# Fitting a minibinder to a bacterial kinase regulator

A phenylalanine on one helix of the target, a putative bacterial pyruvate, phosphate dikinase regulatory protein, marked a hydrophobic patch bordered by charged residues. The starting minibinder covered it with its first and third helices.

Target: MAQAAPTYHIYAVSDATGELAMNLSFAALRQFKIENVNIVRKARITDQPKMAQVISEAKKKHAIIIFTFVGYHLREQFLEECSKQEVVAVDIMGPVMDVLTTYLHSHPSDEPGLKYKLTNEYFRRQEAIEFTVKHDDGMGLDTLAQADIVLLGISRTSKTPLSVYLAFRGHKVANIPLVREVPIPQELEQVDRSKLIGLTINAEKLVQLRETRLVKLGRPLSEEYASFDRINDELTYARKVFEQLGGVPNIDVTAKAIEEIATEVLLALGK

Starting binder: SLTSAERDIIDKVFSAALGAAKDAKSGSPDAPLKYPQQMARLERLKKRAAELIKDPKILDRVLSIVPYILDGD

The two are predicted to dock like this:
Amino acid sequence: MAQAAPTYHIYAVSDATGELAMNLSFAALRQFKIENVNIVRKARITDQPKMAQVISEAKKKHAIIIFTFVGYHLREQFLEECSKQEVVAVDIMGPVMDVLTTYLHSHPSDEPGLKYKLTNEYFRRQEAIEFTVKHDDGMGLDTLAQADIVLLGISRTSKTPLSVYLAFRGHKVANIPLVREVPIPQELEQVDRSKLIGLTINAEKLVQLRETRLVKLGRPLSEEYASFDRINDELTYARKVFEQLGGVPNIDVTAKAIEEIATEVLLALGK
Amino acid sequence: SLTSAERDIIDKVFSAALGAAKDAKSGSPDAPLKYPQQMARLERLKKRAAELIKDPKILDRVLSIVPYILDGD
């Protein structure tokens, strides 16, 4: 014996018109043989009071919410409020934006709330990037102790691209070049030794990388910069520096992707 | 201290450079089609960075870092 079914409610919610969420709901419902569904469109939901009101209304109707917010901050606020009020909500845009961000290697340019409201993760990343730019190639020694990670290495050991990659993970990175004729900075004594990572590389590979660099600069391949004997001297010097600093963990970057090197750095530092 | 707009454009420049470097190494069948477009986007972002970043030392540092990211050094 079939009992009369209650009217179901779907709240199609958006920071704009709500048309996308509503049309998706209609398209999805065509796969069901149910006629007692009411779709309620809630447009221009752009602030916390409006979010709380819409979600509370949906809760009273025992509705589910299907929503589309373009901006990360509004999406997160809405999800938090839905969780707080224990209302079932389906985020359409978030998963799509996450996949596209990864696939395109780019953040959305239209992120609502950046002007007024930033997540801790976004703010940390932006601070890390600024720090890392200012501490590239031995710069910024007066604030070196503020680094989360200090990379030590000779020329062409991936210090710079690695430092940028780590900054994208929210780490403040300093990049200190080791040059045989230049003393290591005294400011390193003020850095927690547990933050130091040395970078090393196979000597023959380094000859190849430095020869490529000389070609790009239009300089002769006979220069000492790319000579095997000079490179072995530099690698030996770097090993001495790592020992003098108390046995700095070092990572061989030969033939490794930056992501792989970054994982090894973070593991070595217990991060 | 950099403004939010300055931090954002640096983020986009470095993100584009990291992506281009990754695709150049991947051996993906579509890399020869995507790489020129990614480099064109990177050049537009570098021009935008030159418009937004007021401190010439910071701009110079940002632009000098890009080739290292592309080369994987």
């Amino acid at each position: 014996m079939a009992q009369a079914a209650p009217t179901y409610h779907i709240y199609a919610v958006s920071d704009a018109t709500g048309e996308l969420a509503m049309n998706l709901s209609f398209a999805a419902l065509r796969q069901f043989k149910i006629e007692n569904v009411n779709i309620v469109r809630k447009a221009r939901i752009t602030d916390q009071p409006k979010m709380a009101q819409v979600i509370s209304e949906a809760k009273k109707k025992h509705a589910i919410i299907i929503f589309t917010f373009v901006g990360y901050h509004l999406r997160e606020q809405f999800l938090e409020e839905c969780s707080k009020q224990e209302v079932v909500a389906v985020d359409i845009m978030g998963p799509v934006m996450d996949v596209l961000t990864t696939y395109l290697h780019s953040h959305p340019s239209d992120e609502p709330g950046l002007k007024y409201k930033l997540t801790n993760e976004y703010f940390r990343r932006q601070e890390a990037i600024e720090f890392t730019v200012k501490h590239d190639d031995g710069m910024g020694l007066d604030t070196l102790a503020q680094a989360d990670i200090v990379l030590l290495g000779i020329s062409r050991t991936s210090k710079t691209p690695l430092s940028v990659y780590l900054a994208f993970r929210g780490h403040k990175v300093a990049n200190i070049p080791l040059v045989r004729e230049v003393p290591i900075p005294q400011e390193l004594e003020q850095v927690d030794r547990s933050k130091l990572i040395g970078l090393t590389i196979n000597a023959e590979k380094l000859v190849q990388l430095r020869e490529t660099r000389l070609v790009k600069l239009g300089r002769p391949l006979s220069e000492e910069y790319a000579s095997f004997d000079r490179i072995n001297d530099e690698l030996t010097y770097a090993r001495k520096v790592f020992e003098q600093l108390g046995g700095v963990p070092n990572i061989d970057v030969t033939a490794k992707a930056i992501e792989e090197i970054a994982t090894e750095v973070l593991l070595a530092l217990g991060k | 201290s950099l403004t939010s707009a300055e931090r954002d454009i640096i983020d986009k420049v470095f993100s584009a450079a990291l992506g281009a470097a990754k695709d150049a190494k991947s051996g993906s069948p579509d890399a020869p089609l995507k790489y020129p477009q990614q480099m064109a986007r990177l050049e537009r972002l570098k021009k935008r960075a030159a418009e937004l970043i007021k401190d010439p030392k910071i701009l110079d540092r940002v632009l000098s870092i890009v080739p290292y990211i592309l080369d994987g050094d």

All structures and changes in binding described here were computed, and none was measured. Replacements were always in the binder, and residues numbered above 73 belong to the target.

## The hydrophobic patch and its rim

The first step combined p.Asp11Met and p.Ile65Val. Asp11 had formed a salt bridge with Arg125 and touched Ile129 and Phe168, while Ile65 lay against Val133, Asp136 and Thr160. The pair scored below the start. Methionine kept those neighbours and added Gln126, but valine reached only Thr160. Lost charge pairing or thinner packing could explain the decline.

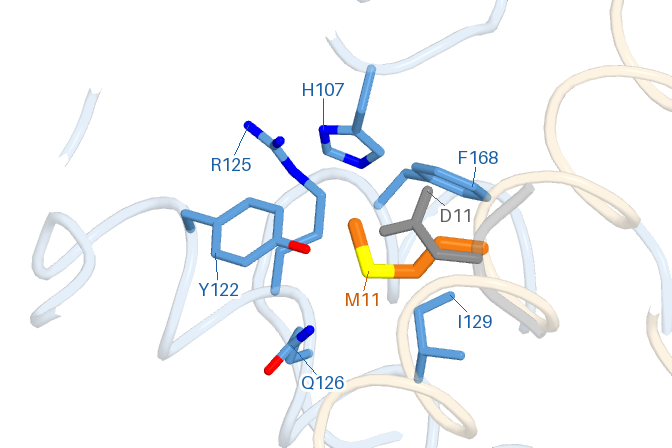
The p.Asp11Met site, with the old side chain gray, the new one orange, and target residues including Arg125, Ile129 and Phe168 blue. Dashes in these pictures mark polar contacts in a single prediction; only those that persist from model to model count as bonds in the text.

Next came p.Gly19His, at a position without steady contact, and p.Tyr68Arg, where tyrosine rested on Thr160. The modelled interface improved, and this became the working design. In a shifted pose, Arg68 kept Thr160 and formed salt bridges with Asp136 and Asp137, while binder Lys22 paired with Glu259 and binder Asp71 with Arg213. His19 found no partner, so matching the acidic loop seemed the likelier cause, though neither replacement was tested alone.

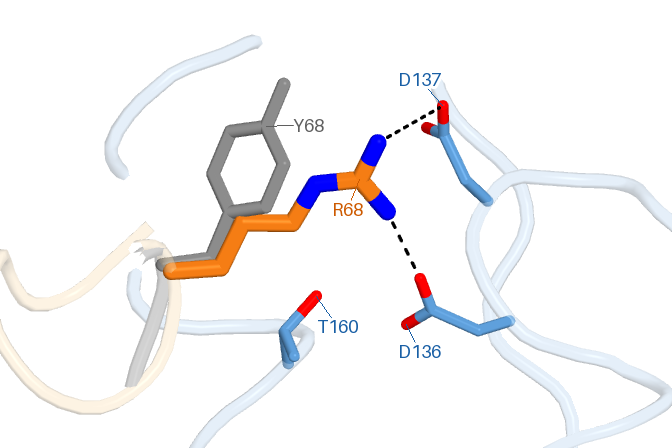
The p.Tyr68Arg site beside target Asp136, Asp137 and Thr160, with the old binder laid onto the new pose.

In p.Leu2Lys with p.Phe14Tyr, the leucine had touched and hydrogen-bonded to Glu130, and the phenylalanine had sat among Ile129, Val133, Val164 and Phe168. The variant was expected to be a much weaker binder. Lys2 paired with Glu130 and Tyr14 kept the same neighbours, but binder Ile10 and Asp11 lost Ile129. Burying a hydroxyl among nonpolar groups may have been costly.

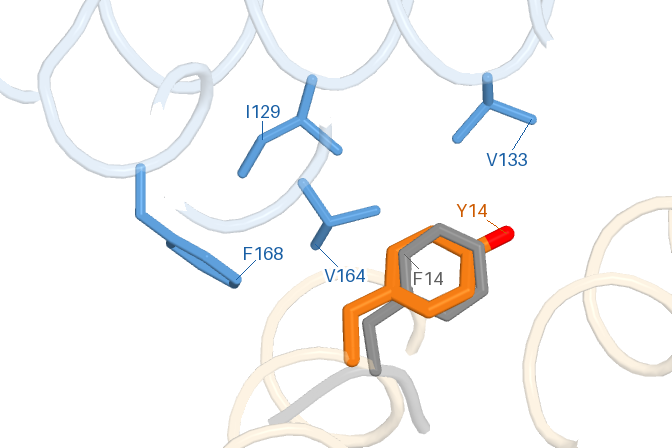
The p.Phe14Tyr site among target Ile129, Val133, Val164 and Phe168.

The replacements p.Ala5Glu and p.Asp30Asn changed residues with no lasting target contact. Predicted binding held level, and neither was kept. Glu5 grazed Pro112 and Asn30 met Val88, apparently adding little.

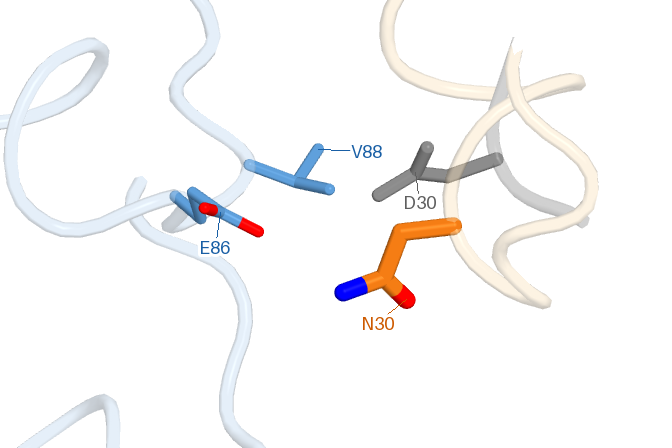
The p.Asp30Asn site near target Glu86 and Val88.

Among p.Ser4Tyr, p.Asp11Gln and p.Gln37Met, only the aspartate had partners, Arg125 and Ile129. The set was predicted to diminish binding. Tyr4 reached Tyr122 and Gln11 hydrogen-bonded to Gln126, but the Arg125 salt bridge vanished, as it had with methionine, suggesting that the negative charge mattered.

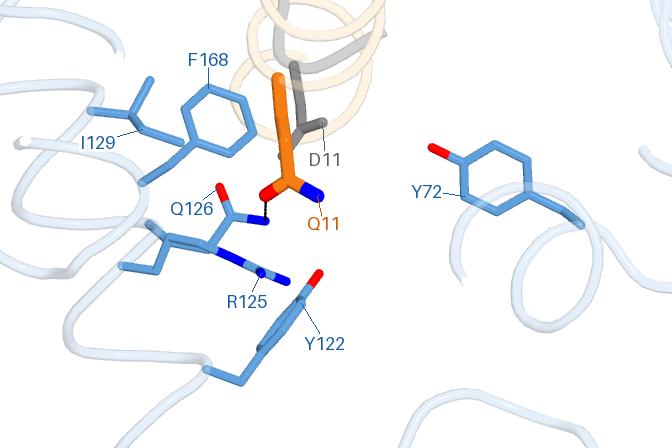
The p.Asp11Gln site with target Arg125, Gln126, Ile129 and Phe168.

Another step joined p.Gln37Lys, away from the interface, to p.Ile58Leu and p.Arg61Tyr, whose original residues touched Lys134 and Val133 respectively. It scored far below the working design. Tyr61 kept Val133, but the pose moved, Leu58 lost contact, and binder Val62 and Ile65 left Val133. Helix 3 had probably become less well seated.

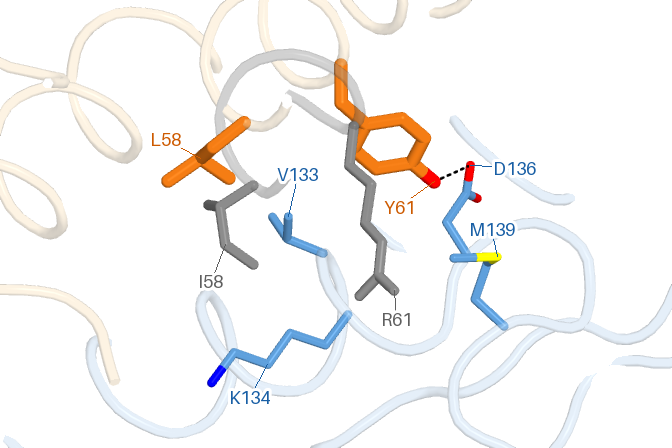
The p.Arg61Tyr and p.Ile58Leu sites by target Val133, Lys134, Asp136 and Met139.

On helix 2, p.Lys34Arg and p.Gln38Asp replaced residues that had not engaged the target. The modelled interface was about as good as before, and the working design stood. Arg34 lay against Glu86 and Val88, outside the main site, while Asp38 stayed free.

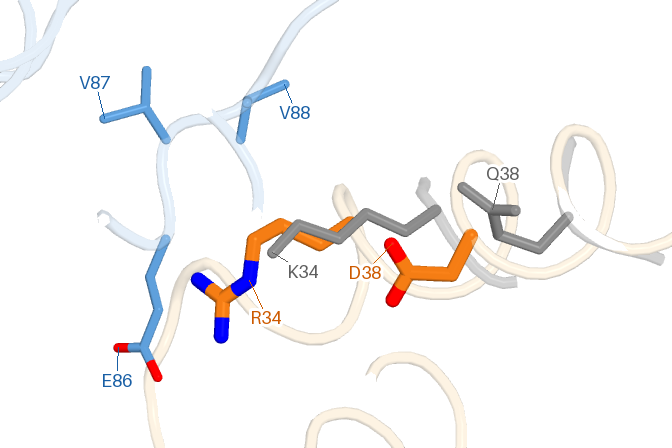
The p.Lys34Arg and p.Gln38Asp sites with target Glu86, Val87 and Val88.

Then p.Lys12Ile, at a free position, accompanied p.Val62Trp, where valine touched Val133. The modelled interface deteriorated sharply. Trp62 contacted Glu130 and Val133, but the binder shifted, separating its Leu2 from Glu130 and its Ile10 from Ile129. The indole was probably too bulky.

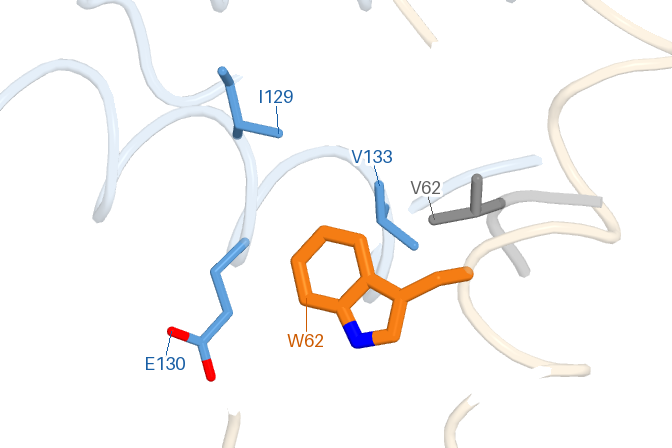
The p.Val62Trp site against target Ile129, Glu130 and Val133.

## The polar ends of the interface

Of the residues changed by p.Ser4Thr, p.Arg7Thr and p.Lys12Gln, only Arg7 had steady contacts, touching Gln126 and pairing with Glu130. The combination was predicted to boost binding and became the working design. Thr4 met Tyr122, Thr7 kept Gln126, and binder Asp8 gained a hydrogen bond to Gln126. A closer fit here may have outweighed losses that included the Glu130 salt bridge, though no single replacement could be credited.

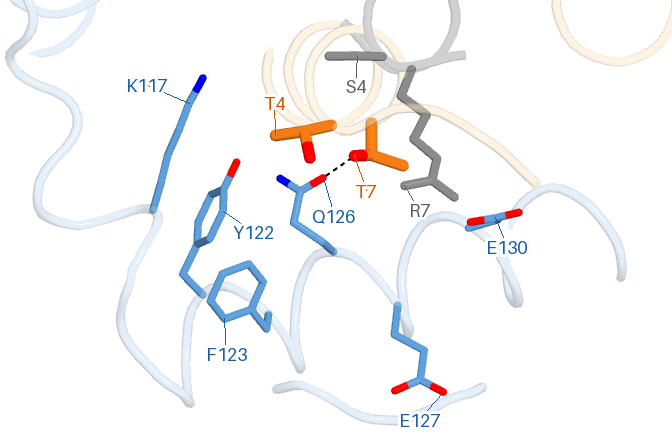
The p.Arg7Thr and p.Ser4Thr sites near target Tyr122, Gln126 and Glu130.

The following step paired p.Lys34Arg, at a still unengaged position, with p.Asp71Glu, where aspartate formed salt bridges with Arg213 and Lys216. It scored about level with the working design and was set aside. Arg34 contacted Glu86, Val87 and Val88, while Glu71 traded its Lys216 bridge for one with Arg156, plausibly an even exchange.

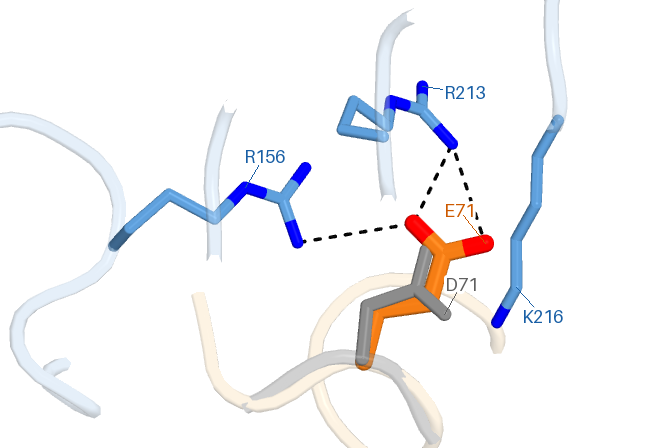
The p.Asp71Glu site among target Arg156, Arg213 and Lys216.

Both p.Lys34Arg and p.Asp71Glu were retried with p.Asp30Phe, at a loop position lacking partners. Again, no real change in binding was predicted. The pair repeated its contacts, and Phe30 lay on target His62 and Val88 without evident benefit.

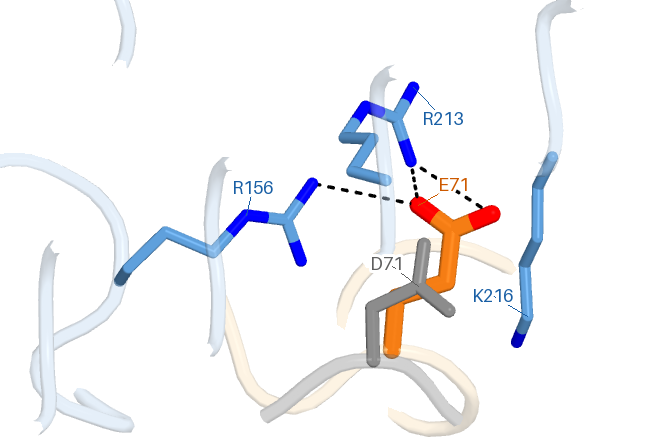
Target Arg156, Arg213 and Lys216 around p.Asp71Glu.

Next, p.Lys34Arg and p.Asp71Glu came with p.Thr7Leu, where threonine touched Gln126. This was expected neither to help nor to hurt, and nothing was carried forward. Leu7 reached Glu130 as well as Gln126, suggesting room for a larger side chain but little reward.

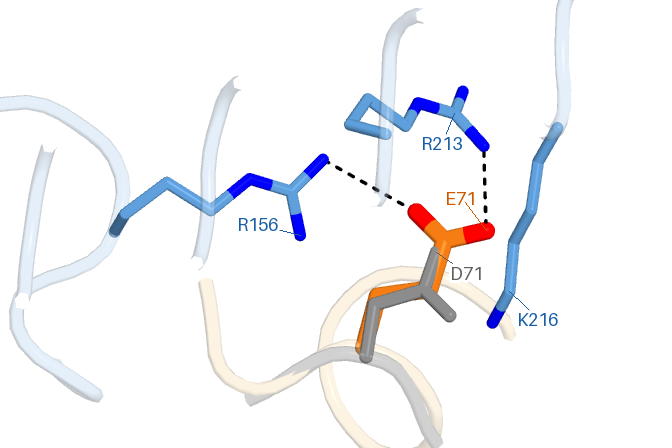
The p.Asp71Glu replacement facing target Arg156, Arg213 and Lys216.

## The target's loops and the neighbouring helix

The replacements p.Thr7Ser, p.Glu51Pro and p.Arg68Tyr altered, respectively, a Gln126 contact, a free helix 2 position and the partner of Asp136 and Asp137. They were expected to hurt binding badly. Ser7 kept Gln126, but Tyr68 touched only Thr160. Losing the salt bridges was a likely cause, although proline may also have strained its helix.

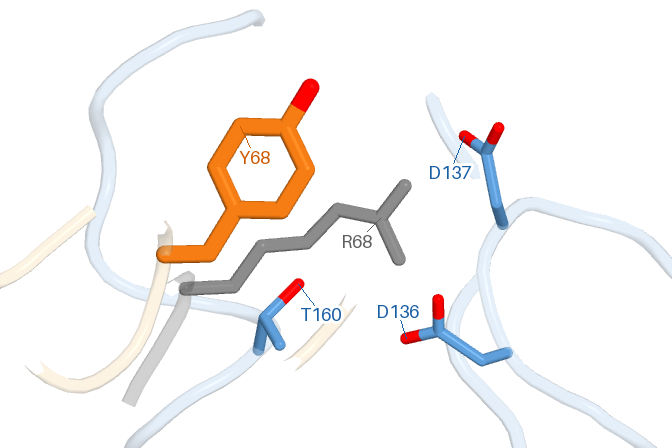
The p.Arg68Tyr site beside target Asp136, Asp137 and Thr160.

In p.Arg44Leu, p.Glu51Gln and p.Asp73Glu, only the aspartate had partners, the backbones of Arg156 and Lys159. Predicted binding was essentially unchanged, so the working design remained. Glu73 hydrogen-bonded to Ser155 and paired with Arg156, contacts perhaps worth little at a chain end.

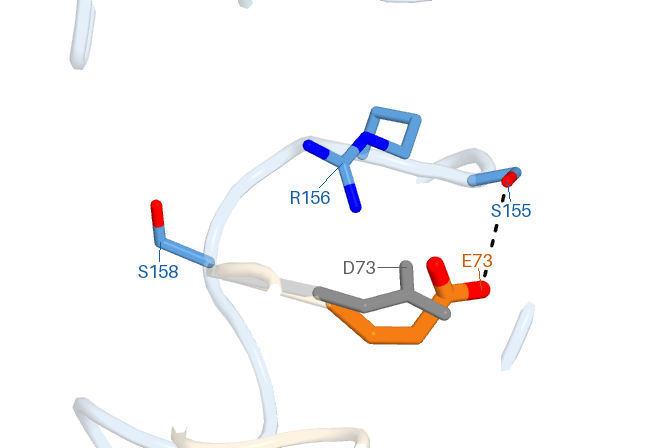
The p.Asp73Glu site with target Ser155, Arg156 and Ser158.

A further step combined p.Asp30Pro and p.Lys34Phe, both at free positions, with p.Ile69Val, where isoleucine touched Pro161 and Val164. It scored on a par with the working design and was not adopted. The pose shifted, Pro30 met Val88, Val69 lost Val164, and binder Arg68 lost Asp137 while hydrogen-bonding to Thr160. Binder Leu18 reached Val164, possibly compensating.

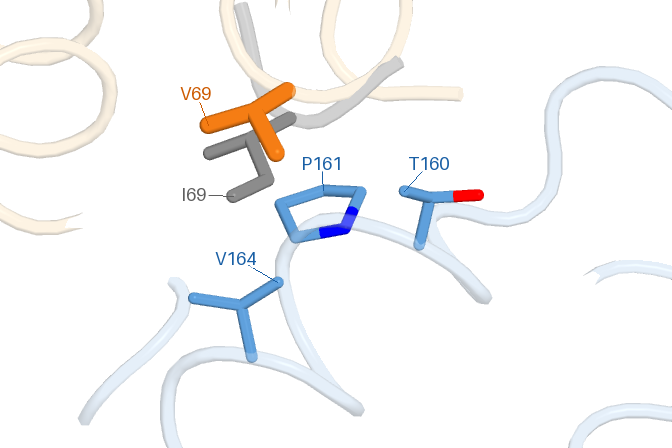
The p.Ile69Val site by target Thr160, Pro161 and Val164.

Then p.Gln12Pro and p.His19Phe, at positions without steady partners, joined p.Arg68Tyr, where arginine bridged Asp136 and Asp137. A far weaker binder was predicted. Pro12 brushed Glu76 and Phe19 met Ser83 and Lys84, while Tyr68 again held only Thr160. This supported a role for the positive charge, although a helical proline once more clouded the comparison.

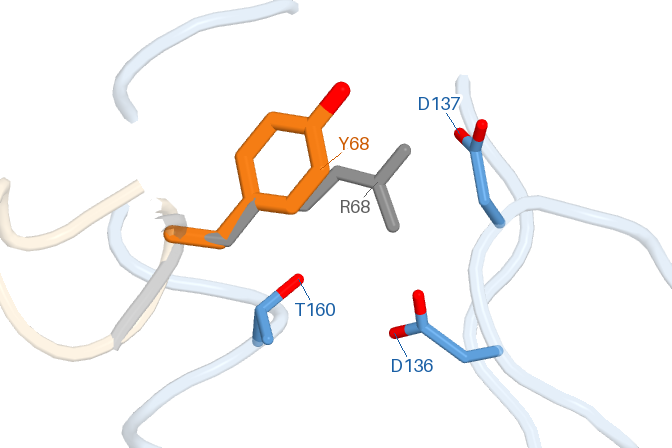
Target Asp136, Asp137 and Thr160 around p.Arg68Tyr.

With p.Thr7Glu, p.Leu18Lys and p.Arg48Met, the threonine had touched Gln126, the leucine Pro161 and Phe168, and the arginine nothing consistently. The variant scored far below the working design. It could not be placed reliably on the target, so no contacts explained the result, though charging a hydrophobic position was a plausible cause.

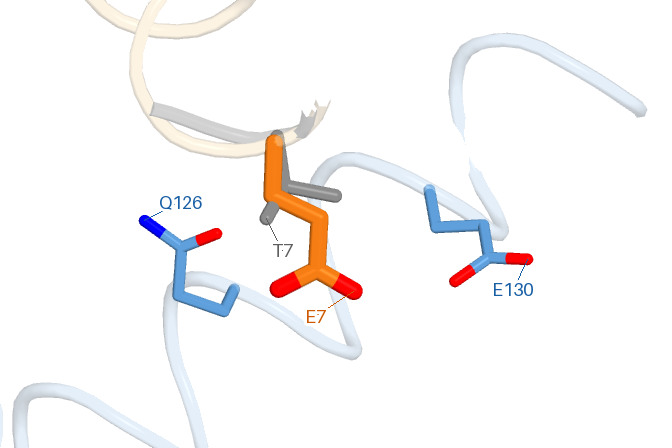
The p.Thr7Glu site near target Gln126 and Glu130, with the variant laid onto the earlier design's pose.

## The interface as a whole

The best design overall scored above the start and carried p.Ser4Thr, p.Arg7Thr, p.Lys12Gln, p.Gly19His and p.Tyr68Arg. Its interface was modelled with confidence.

Final binder: SLTTAETDIIDQVFSAALHAAKDAKSGSPDAPLKYPQQMARLERLKKRAAELIKDPKILDRVLSIVPRILDGD

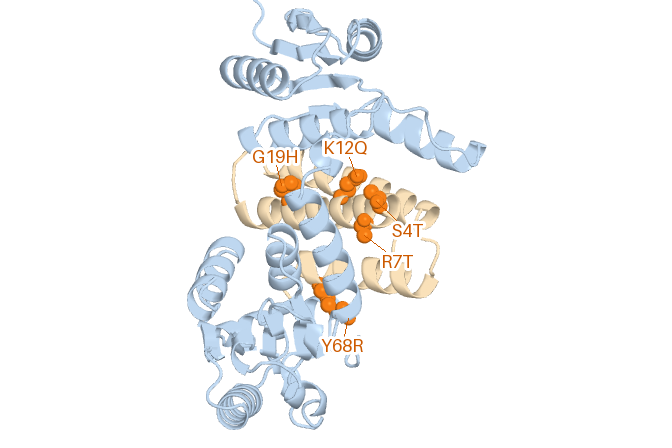
The final complex, with the target pale blue, the binder pale orange and side chains that differ from the start as orange spheres.

The predictions favored a nonpolar centre, with binder Ile10, Phe14, Leu18, Ile65 and Ile69 covering target Ile129, Val133, Pro161, Val164 and Phe168. Around it they favored matched charges on the binder: Arg68 for Asp136 and Asp137, Asp11 for Arg125, and either acid at position 71 for Arg213. Threonines at binder positions 4 and 7, alongside Asp8, suited target Tyr122 and Gln126.

Extra contacts around Val88 brought no predicted gain. The changes to avoid, each inferred from combined replacements, were polar groups at binder positions 14 and 18, bulky aromatics at 61 and 62, neutral residues at 11 and 68, and prolines within helices.